# Notebook: a nanobody on a nicotinamidase-related amidase

## The starting design and how it sits

The target is a nicotinamidase-related amidase from Actinomycetes; the sequence used may be one domain of it. The binder is a nanobody, a single antibody domain of 114 residues that reaches its target mainly through three loops, CDR1 to CDR3. Every structure and every outcome here is computed; nothing has been measured at the bench.

Target sequence: MTHTDRVGTTTLLEIDWQNWIADIGHDRSAADRAREVRHAARVRGWPVVCTRYLSRDPADQPRFDPDSPAASFLTGLGPEPGDPVVTKHDRDIFDVPETASVLARLGTDRLVLTGVMTDHGVALAARAAAARGLAVTVVADACAATSAGAHDDTLAGLRAAGAQVLGTAELVSR

Starting nanobody, the first parent sequence: QVQLQESGGGLVQAGGSLRLSCAASGSISSNFMMGWYRQAPGKQREFVAISSRQSTEYAGSVKGRFTISRDNAKNTVYLQMNSLEPEDTAVYYCNVMTIPDNYWGQGTQVTVSA

Predicted structure:
């Protein structure tokens, strides 16, 4: 019996680290924590998948155009060559069929989540992933919400529903 | 549930200045972005400037001439427009961006005569 007879991988799913979204999150330091998590993911060979939200409305140009300054990824949290990018137009990334296809091709059996907002896209992705049988880890201090209260309440609910909730320091020390 | 009140538009000669203001009121959650867009006759609405808590961004065509500023206590954004040219003639719209909503004002006309 070999050490490799289990199939599966951990994938880092980074939810919507775009300039305008990160700017309105409750915790500005969450992006720094997300960069630390990404570094650890790279060292461990975890695939990194970036999501982004874009408006469907051309009149909403800063959120419609992926090249706009507002819709662009934060420095250090955008895709590097080879990183899949999944674009959504609503809150739940798992409503986009490409998401399941990307994760299946990567052999994913555990998602590690960072992103914005804890109480919207992150929570929806966590619940949808769990419903699909994926193990879910949410990195609490690498997420930001509409408020600190919404952040804490959402994480408590996700933990109660079976998600692992831990901090960046704990994640990177493993 | 967000209402936007724009003011400050008008007629000005080329080389002149105007200051637009836009106050946001109503049920606004904690954080949001404010900005300015414009639409000239026969053109699509285009981005002019946005202000966040950390930074400002400008369209290339107005950088160096226009300055966006924000008074967070009043939920008000301003656009100081200097060195105006006839090409700046447009209806200027105030915008508030939240998740996932995008609120627009009624617009204020700026006309720059040669």
């Amino acid at each position: 019996m070999t050490h490799t007879d289990r199939v599966g991988t951990t994938t880092l799913l980074e939810i919507d680290w775009q300039n305008w979204i990160a700017d309105i999150g409750h915790d500005r330091s969450a992006a720094d924590r997300a960069r630390e998590v990404r570094h650890a993911a790279r060292v461990r060979g975890w695939p990194v998948v970036c999501t982004r939200y874009l408006s469907r409305d051309p009149a909403d140009q800063p959120r419609f155009d992926p090249d706009s300054p507002a819709a662009s990824f934060l420095t250090g949290l955008g895709p590097e060559p080879g990183d899949p990018v999944v674009t959504k137009h609503d809150r739940d990334i798992f409503d986009v069929p490409e998401t399941a296809s990307v994760l299946a091709r990567l052999g994913t059996d555990r998602l590690v989540l960072t992103g914005v907002m804890t109480d919207h896209g992150v929570a929806l992705a966590a619940r949808a992933a769990a419903a699909r049988g994926l193990a879910v880890t949410v990195v609490a201090d690498a997420c930001a919400a509409t408020s600190a209260g919404a952040h804490d309440d959402t994480l408590a609910g996700l933990r109660a529903a079976g998600a692992q909730v831990l901090g960046t320091a704990e994640l990177v020390s493993r | 549930q967000v209402q936007l009140q724009e003011s400050g538009g008008g007629l000005v000669q080329a080389g002149g200045s105007l200051r637009l203001s836009c106050a946001a009121s109503g049920s606004i959650s904690s954080n949001f972005m404010m900005g300015w867009y414009r639409q000239a006759p026969g053109k699509q609405r285009e981005f002019v400037a946005i202000s966040s808590r950390q930074s400002t961004e400008y369209a290339g065509s107005v950088k160096g001439r226009f300055t966006i500023s924000r008074d967070n206590a009043k939920n008000t954004v301003y656009l100081q427009m200097n060195s105006l040219e006839p090409e700046d003639t447009a209806v200027y719209y105030c915008n508030v961006m939240t998740i996932p909503d995008n609120y627009w004002g009624q617009g204020t006309q700026v006309t720059v005569s040669a």

Residues are numbered sequentially along each chain. In the modelled complex, the nanobody sits over a patch of target helices and loops. Asn31 and Met33 in CDR1 rest on the target's Ile24 and Trp20. In CDR2, Ser52 hydrogen-bonds to the target's Asp23, Arg53 and Gln54 lie against its Arg28, and Glu57 rests on its Pro69. In CDR3, Met97 covers the target's Pro62 and Arg63, Ile99 sits among its Trp20, Ile24 and Met117, and Asn102 hydrogen-bonds to its Asp60. The patch is mixed: greasy around Trp20 and Ile24, negative at Asp23, positive at Arg28 and Arg63. One flaw is visible, since the binder's Arg53 brings a positive charge close to the target's Arg28.

## S30R + S52D

Two serines are swapped for charged residues. Ser30 in CDR1 has no steady partner on the target, while Ser52 in CDR2 hydrogen-bonds to the target's Asp23. The mutant is less likely to bind, by the model, and the parent sequence stays. Neither new side chain gets a dependable placement. Asp52 probably repels the target's Asp23, as both are negative, though S30R may share the blame.

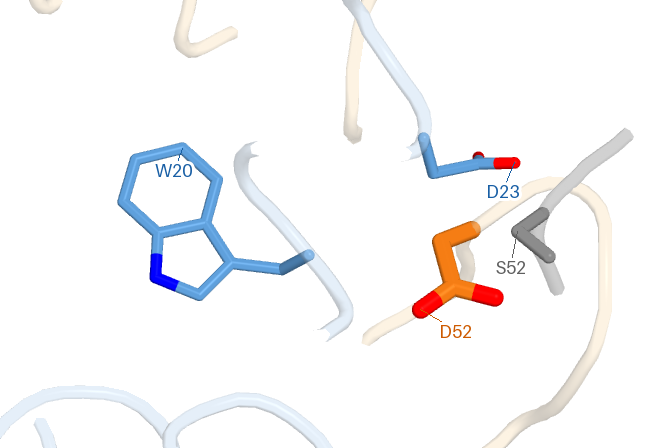
Close-up of S52D with the target's Trp20 and Asp23; the old side chain is gray, the new one orange and the target's residues blue. Throughout, dashed lines are the polar contacts of just the one model drawn; the text follows the consensus of the predictions, so the two can differ.

## N31Y + M33L

Both swaps fall in CDR1. Asn31 rests on the target's Ile24 and Met33 on its Trp20. By the model, this mutant too is less likely to bind than the parent sequence, which is kept. No reliable arrangement emerges for Tyr31 or Leu33, so the contacts cannot say which swap hurts, or why.

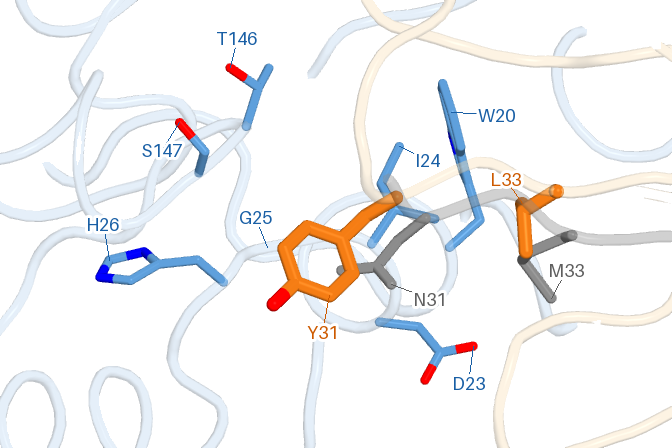
Close-up of N31Y and M33L, with target residues including Trp20, Asp23, Ile24 and His26.

## I50H

This single swap replaces a greasy CDR2 residue with a polar ring. Ile50 only grazes the target's Ala70. The result is a mutant less likely to bind, by the model; the parent sequence is unchanged. His50 has no trustworthy position. As the swap stands alone, the loss belongs to it, and the likely reason is polarity where a nonpolar side chain fits better.

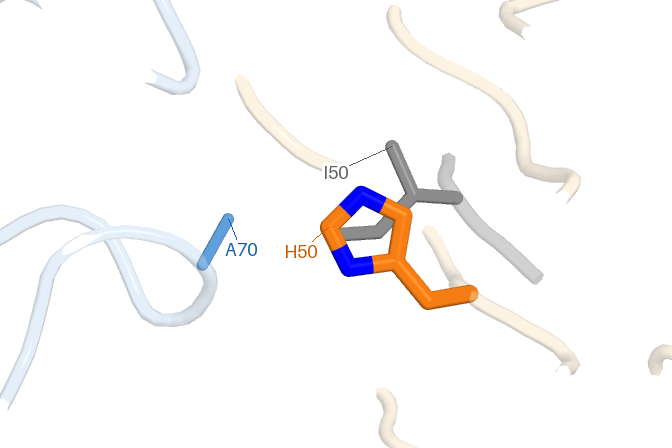
Close-up of I50H with the target's Ala70.

## M33D + Q54T + E57L

Met33 rests on the target's Trp20, Gln54 on its Arg28 and Glu57 on its Pro69. All three are swapped together. The model makes this mutant less likely to bind, and the parent sequence carries on. None of the new side chains is placed with confidence. Asp33 would set a negative charge against the greasy Trp20, a plausible cause, but the other two swaps cannot be cleared.

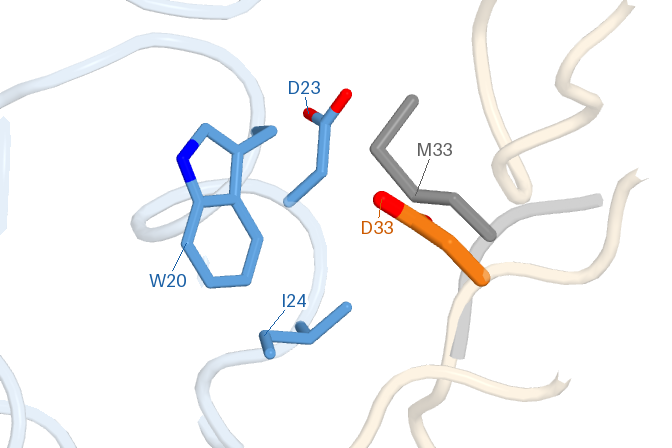
Close-up of M33D with the target's Trp20, Asp23 and Ile24.

## S52G + I99L

Ser52 hydrogen-bonds to the target's Asp23, and Ile99 sits among its Trp20, Ile24 and Met117. One swap removes a side chain; the other trades one greasy residue for a close relative. This mutant is more likely to bind, by the model, and becomes the parent sequence. Gly52 now merely grazes Asp23, and Leu99 keeps only Trp20, while the binder's Gln54 gains a hydrogen bond to the target's Arg28. Overall the listed contacts shrink, so they do not really explain the gain.

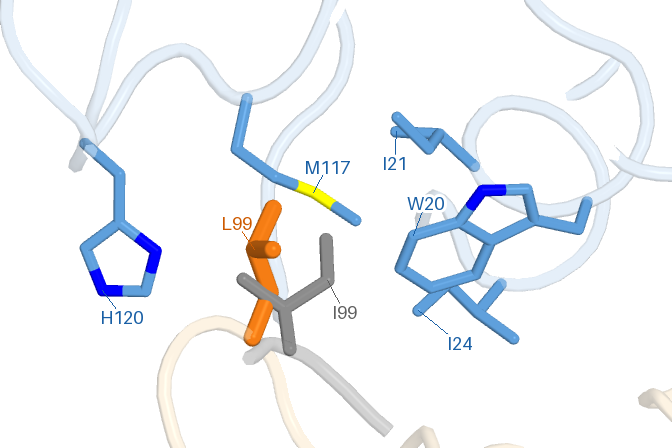
Close-up of I99L, with target residues including Trp20, Ile24 and Met117.

## N31K + F32H + G52F + E57K

In the new parent sequence, Asn31 rests on the target's Ile24, Phe32 grazes the same residue, and Gly52 brushes Asp23. Glu57 lies on Pro69 and its side chain hydrogen-bonds to the backbone of Ala70. With all four swapped, the mutant is about as likely to bind as before, by the model, so the parent sequence is retained. Phe52 spreads over the target's Asn19, Trp20, Pro69 and Ala70, and His32 settles on Ile24. Lys31 meets Asp23 but also nears the like-charged Arg28, Lys57 loses its hold on Pro69 and Ala70, and the binder's Gln54 lets go of Arg28. Gains and losses probably offset each other.

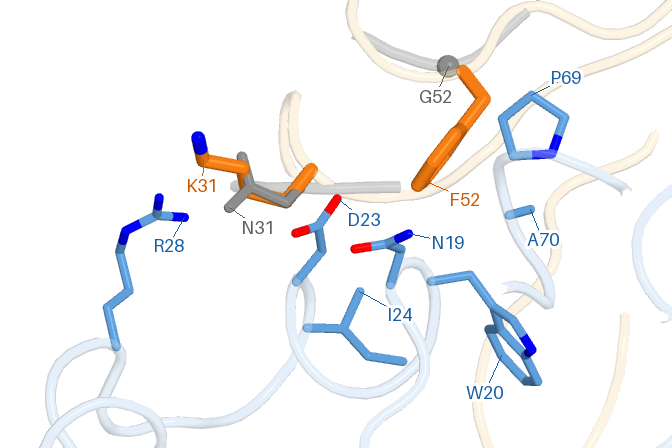
Close-up of G52F and N31K, the old binder laid onto the new pose, with target residues including Asn19, Trp20, Asp23 and Arg28.

## N31Q + S55G

Asn31 rests on the target's Ile24; Ser55, in CDR2, only grazes its Asp23. The swaps give a longer amide and a bare glycine. The mutant is less likely to bind, by the model, and is set aside. Gln31 skims several target residues without settling on any, Gly55 touches nothing steadily, and the whole nanobody shifts. The binder's Tyr37 loses its hydrogen bond to the target's Asp60, and Ile50 comes off Pro62. Weaker anchoring in the loops may allow the shift, but this pair does not show which swap starts it.

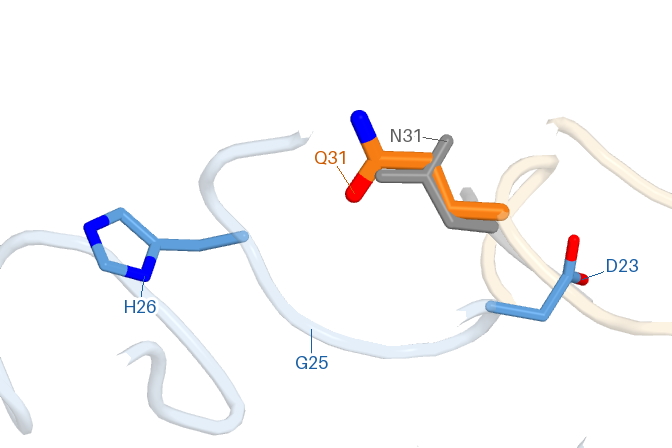
Close-up of N31Q, the old binder laid onto the new pose, with the target's Asp23, Gly25 and His26.

## S55G

Here the glycine swap is tried alone, again replacing a serine that only grazes the target's Asp23. By the model, the mutant is far less likely to bind; the parent sequence remains. The model finds no dependable placement for the loop. Glycine has no side chain to offer and makes a backbone more flexible, which is a likely reason that such a light contact matters so much.

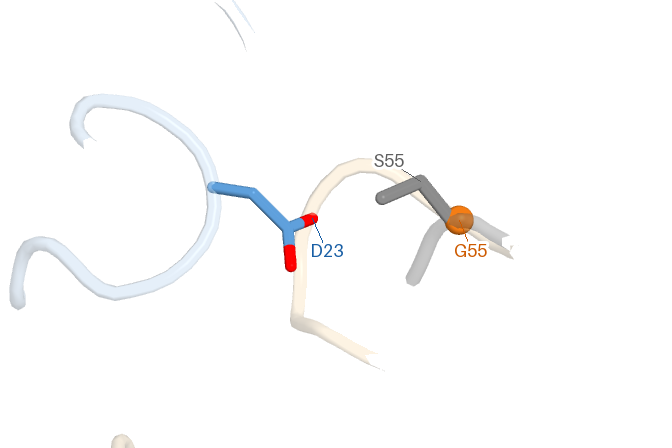
Close-up of S55G, the variant laid onto the earlier design's pose, with the target's Asp23.

## I50R + G52A + Q54L + L99F

Ile50 now rests on the target's Pro62, Gly52 grazes Asp23, Gln54 hydrogen-bonds to Arg28, and Leu99 lies on Trp20. Swapping all four yields a mutant far less likely to bind, by the model, and nothing is carried forward. No new side chain has a credible position. Arg50 swaps a greasy contact for a charge, and Leu54 cannot make the hydrogen bond of Gln54; either could contribute.

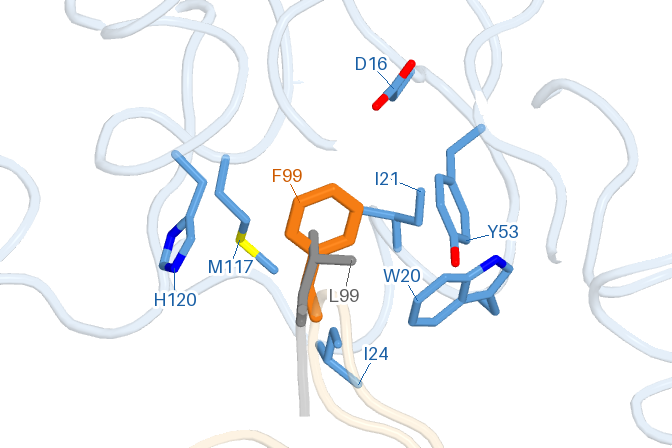
Close-up of L99F, with target residues including Trp20, Ile24, Met117 and His120.

## N31I + I50G + R53I + L99F

Asn31 rests on the target's Ile24, Ile50 on Pro62 and Leu99 on Trp20, while the backbone of Arg53 hydrogen-bonds to Asp23. The combined mutant is far less likely to bind, by the model, leaving the parent sequence in place. Again the swapped residues have no reliable pose. Gly50 gives up the greasy side chain that covers Pro62, a probable part of the loss, though four swaps together hide their separate effects.

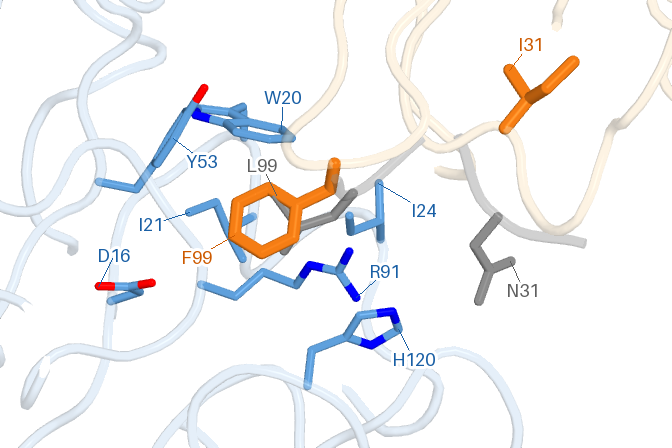
Close-up of L99F and N31I, with target residues including Trp20, Ile24, Arg91 and His120.

## M33W + G52S + L99F

Met33 rests on the target's Trp20 and Ile24, Gly52 grazes Asp23, and Leu99 lies on Trp20. Two of the swaps bring in large aromatic rings. This mutant, too, is far less likely to bind, by the model, and the parent sequence holds. The new residues are not placed with any certainty. Crowding around Trp20 is possible, since Trp33 and Phe99 are both bulkier than what they replace, but no contact confirms it.

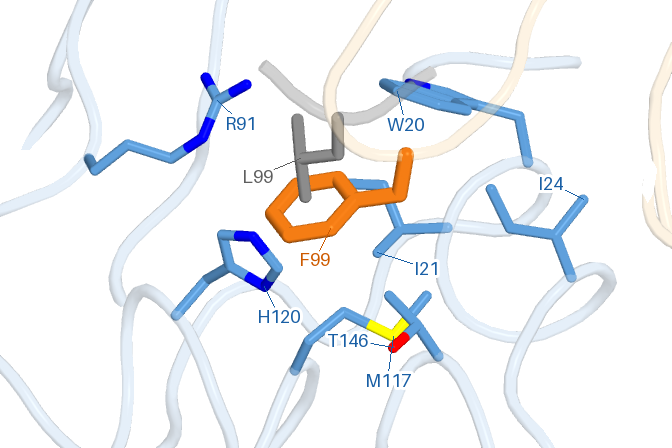
Close-up of L99F, with target residues including Trp20, Ile24, Met117 and Thr146.

## N31S + G52D + R53E

Asn31 rests on the target's Ile24, Gly52 grazes Asp23, and Arg53 hydrogen-bonds to Asp23 through its backbone. The swaps add two negative charges to CDR2. The model rates the mutant far less likely to bind, so the parent sequence is kept. There is no dependable pose to read. Asp52 and Glu53 probably repel the target's Asp23, though N31S is not ruled out.

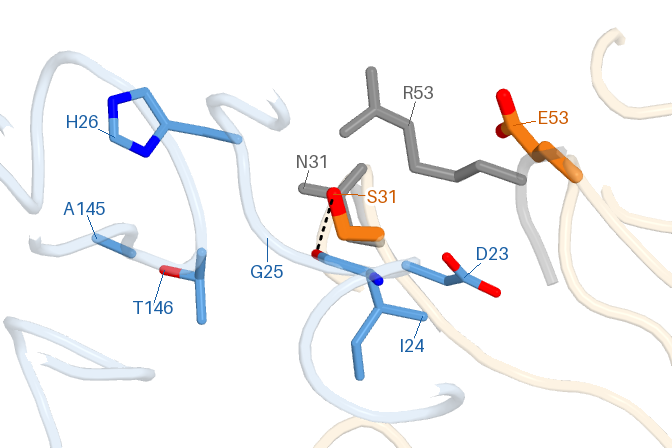
Close-up of N31S and R53E, with target residues including Asp23, Ile24 and His26.

## I50V + Q54M + N102H

Ile50 rests on the target's Pro62, Gln54 hydrogen-bonds to Arg28, and Asn102 in CDR3 grazes Asp60 and Arg63. The mutant is far less likely to bind, by the model, and the parent sequence stands. Yet the new contacts look respectable: Val50 still covers Pro62, Met54 makes a backbone hydrogen bond to Asp23, and His102 hydrogen-bonds to both Asp60 and Arg63. Met54 does lose the side-chain bond to Arg28, but the contacts do not account for so large a drop.

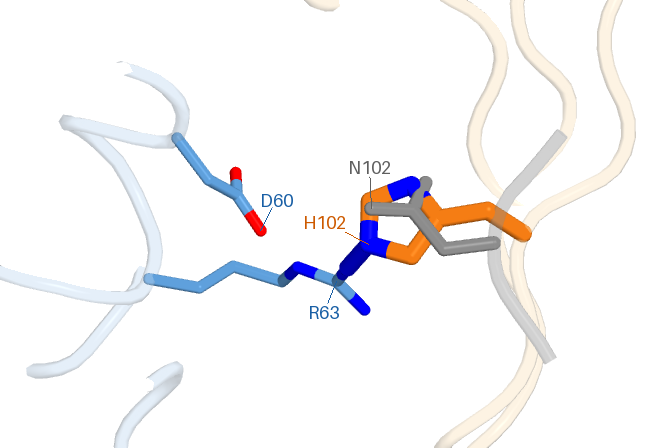
Close-up of N102H with the target's Asp60 and Arg63.

## S55L

Position 55 is swapped alone once more, this time to a greasy side chain. Ser55 grazes the target's Asp23. The mutant is far more likely to bind, by the model, and becomes the parent sequence. Leu55 rests on the target's Trp20, Asp23 and Ala70, and its backbone hydrogen-bonds to Asp23. The gain belongs to this swap, probably because a nonpolar side chain suits Trp20 and Ala70 better than a small polar one.

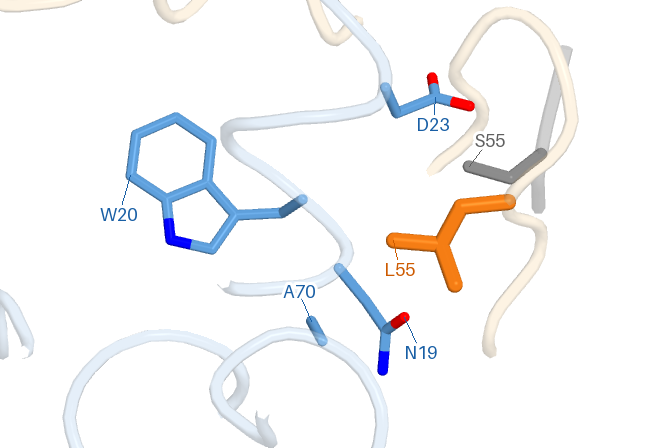
Close-up of S55L with the target's Asn19, Trp20, Asp23 and Ala70.

## G52L + L55F

Gly52 still only grazes the target's Asp23, while Leu55 holds Trp20, Asp23 and Ala70. Both positions receive larger greasy residues. The mutant is less likely to bind, by the model, and the parent sequence keeps Leu55. Leu52 now covers Trp20 and Ala70, and Phe55 moves to Asn19, Pro69 and Ala70. The backbone hydrogen bonds from positions 54 and 55 to Asp23 disappear, which may cost more than the added greasy contact returns.

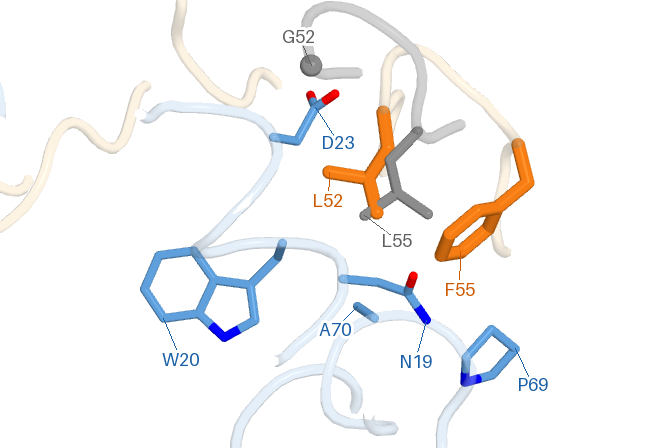
Close-up of L55F and G52L, with target residues including Asn19, Trp20, Asp23 and Pro69.

## S30E + Q54T + T56I + L99Y

Ser30 and Thr56 have no steady partner on the target. Gln54 rests on its Arg28 and makes a backbone hydrogen bond to Asp23, and Leu99 lies on Trp20, Ile21 and Tyr53. With all four swapped, the mutant is more likely to bind, by the model, and is the new parent sequence. Thr54 keeps the backbone bond and adds hydrogen bonds to Asp23 and Arg28. Tyr99 reaches Trp20, Met117, His120 and Thr146. Its ring with a polar hydroxyl plausibly suits that mixed pocket, but the credit is shared; Glu30 and Ile56 still touch nothing steadily.

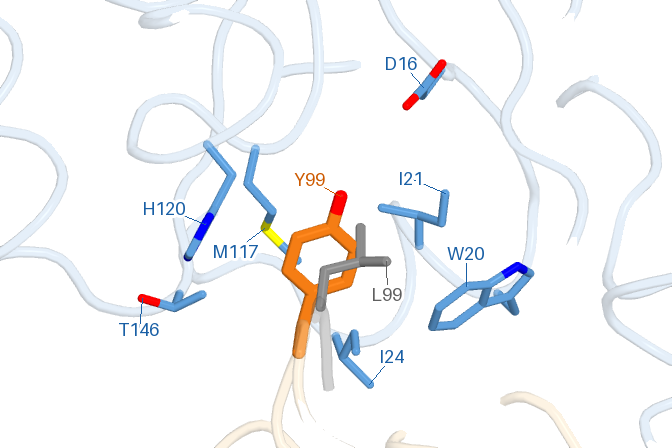
Close-up of L99Y, with target residues including Trp20, Met117, His120 and Thr146.

## R53P + E57F + N95W

Arg53 rests on the target's Asp23 and Arg28, with hydrogen bonds to Asp23 and to the backbone of Gly25. Glu57 lies on Pro69 and bonds to the backbone of Ala70, and Asn95 in CDR3 hydrogen-bonds to Arg63. The mutant is more likely to bind, by the model, and takes over as the parent sequence. Pro53 rests on Asp23 and Ile24, Phe57 on Pro69 and Ala70, and Trp95 on Arg63. Hydrogen bonds are traded for nonpolar and aromatic contact, and the binder's Arg53 no longer sits near the like-charged Arg28. That may be the benefit, though the three swaps are not separated.

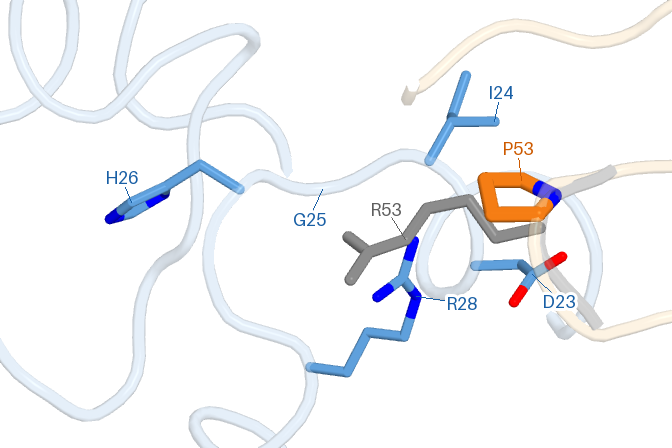
Close-up of R53P, with target residues including Asp23, Ile24 and Arg28.

## The best sequence and its interface

The last parent sequence is the best overall, and by the model it is far more likely to bind than the starting design.

Best nanobody: QVQLQESGGGLVQAGGSLRLSCAASGSISENFMMGWYRQAPGKQREFVAISGPTLIFYAGSVKGRFTISRDNAKNTVYLQMNSLEPEDTAVYYCWVMTYPDNYWGQGTQVTVSA

Its modelled interface is confident. Tyr99 sits among the target's Trp20, Ile24, Met117, His120 and Thr146, with Met33 and Met97 also on Trp20. Leu55 and Thr54 hold Asp23, and Asn31 hydrogen-bonds to Arg28. At the edge, the framework residue Arg45 forms a salt bridge with the target's Asp57.

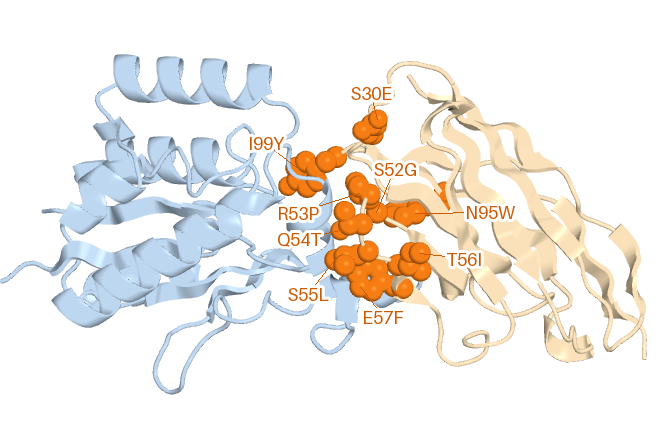
The whole final complex, target pale blue and binder pale orange, with the side chains that differ from the start as orange spheres.

## What this target wants from a binder

The predictions speak most clearly at position 55, where swaps are tried alone: leucine helps greatly and glycine hurts greatly. A medium-sized greasy side chain is favored there, next to the target's Trp20 and Ala70, with the backbone bonded to Asp23. Position 50 favors a nonpolar residue, since histidine alone does harm; isoleucine is the safe choice.

Elsewhere the evidence comes from combined swaps and is softer. Position 99 favors tyrosine in the final setting, while phenylalanine appears only in mutants that fare far worse, always in company. Position 57 does well with phenylalanine against Pro69 and Ala70, and position 95 with tryptophan on Arg63. At position 54, threonine features in both a gain and a loss, so its value seems to depend on its surroundings. No replacement of Asn31 or Met33 gives a predicted gain, which favors leaving both alone.

Near the target's Asp23, the predictions favor avoiding negative charge: aspartate at 52 appears in two losing mutants, the second also carrying glutamate at 53. Glycine at 52 and proline at 53 are the residues that last. The overall pattern is a greasy, partly aromatic surface over Trp20, Ile24, Pro69 and Ala70, with a few hydrogen bonds to Asp23, Arg28 and Arg63 around it.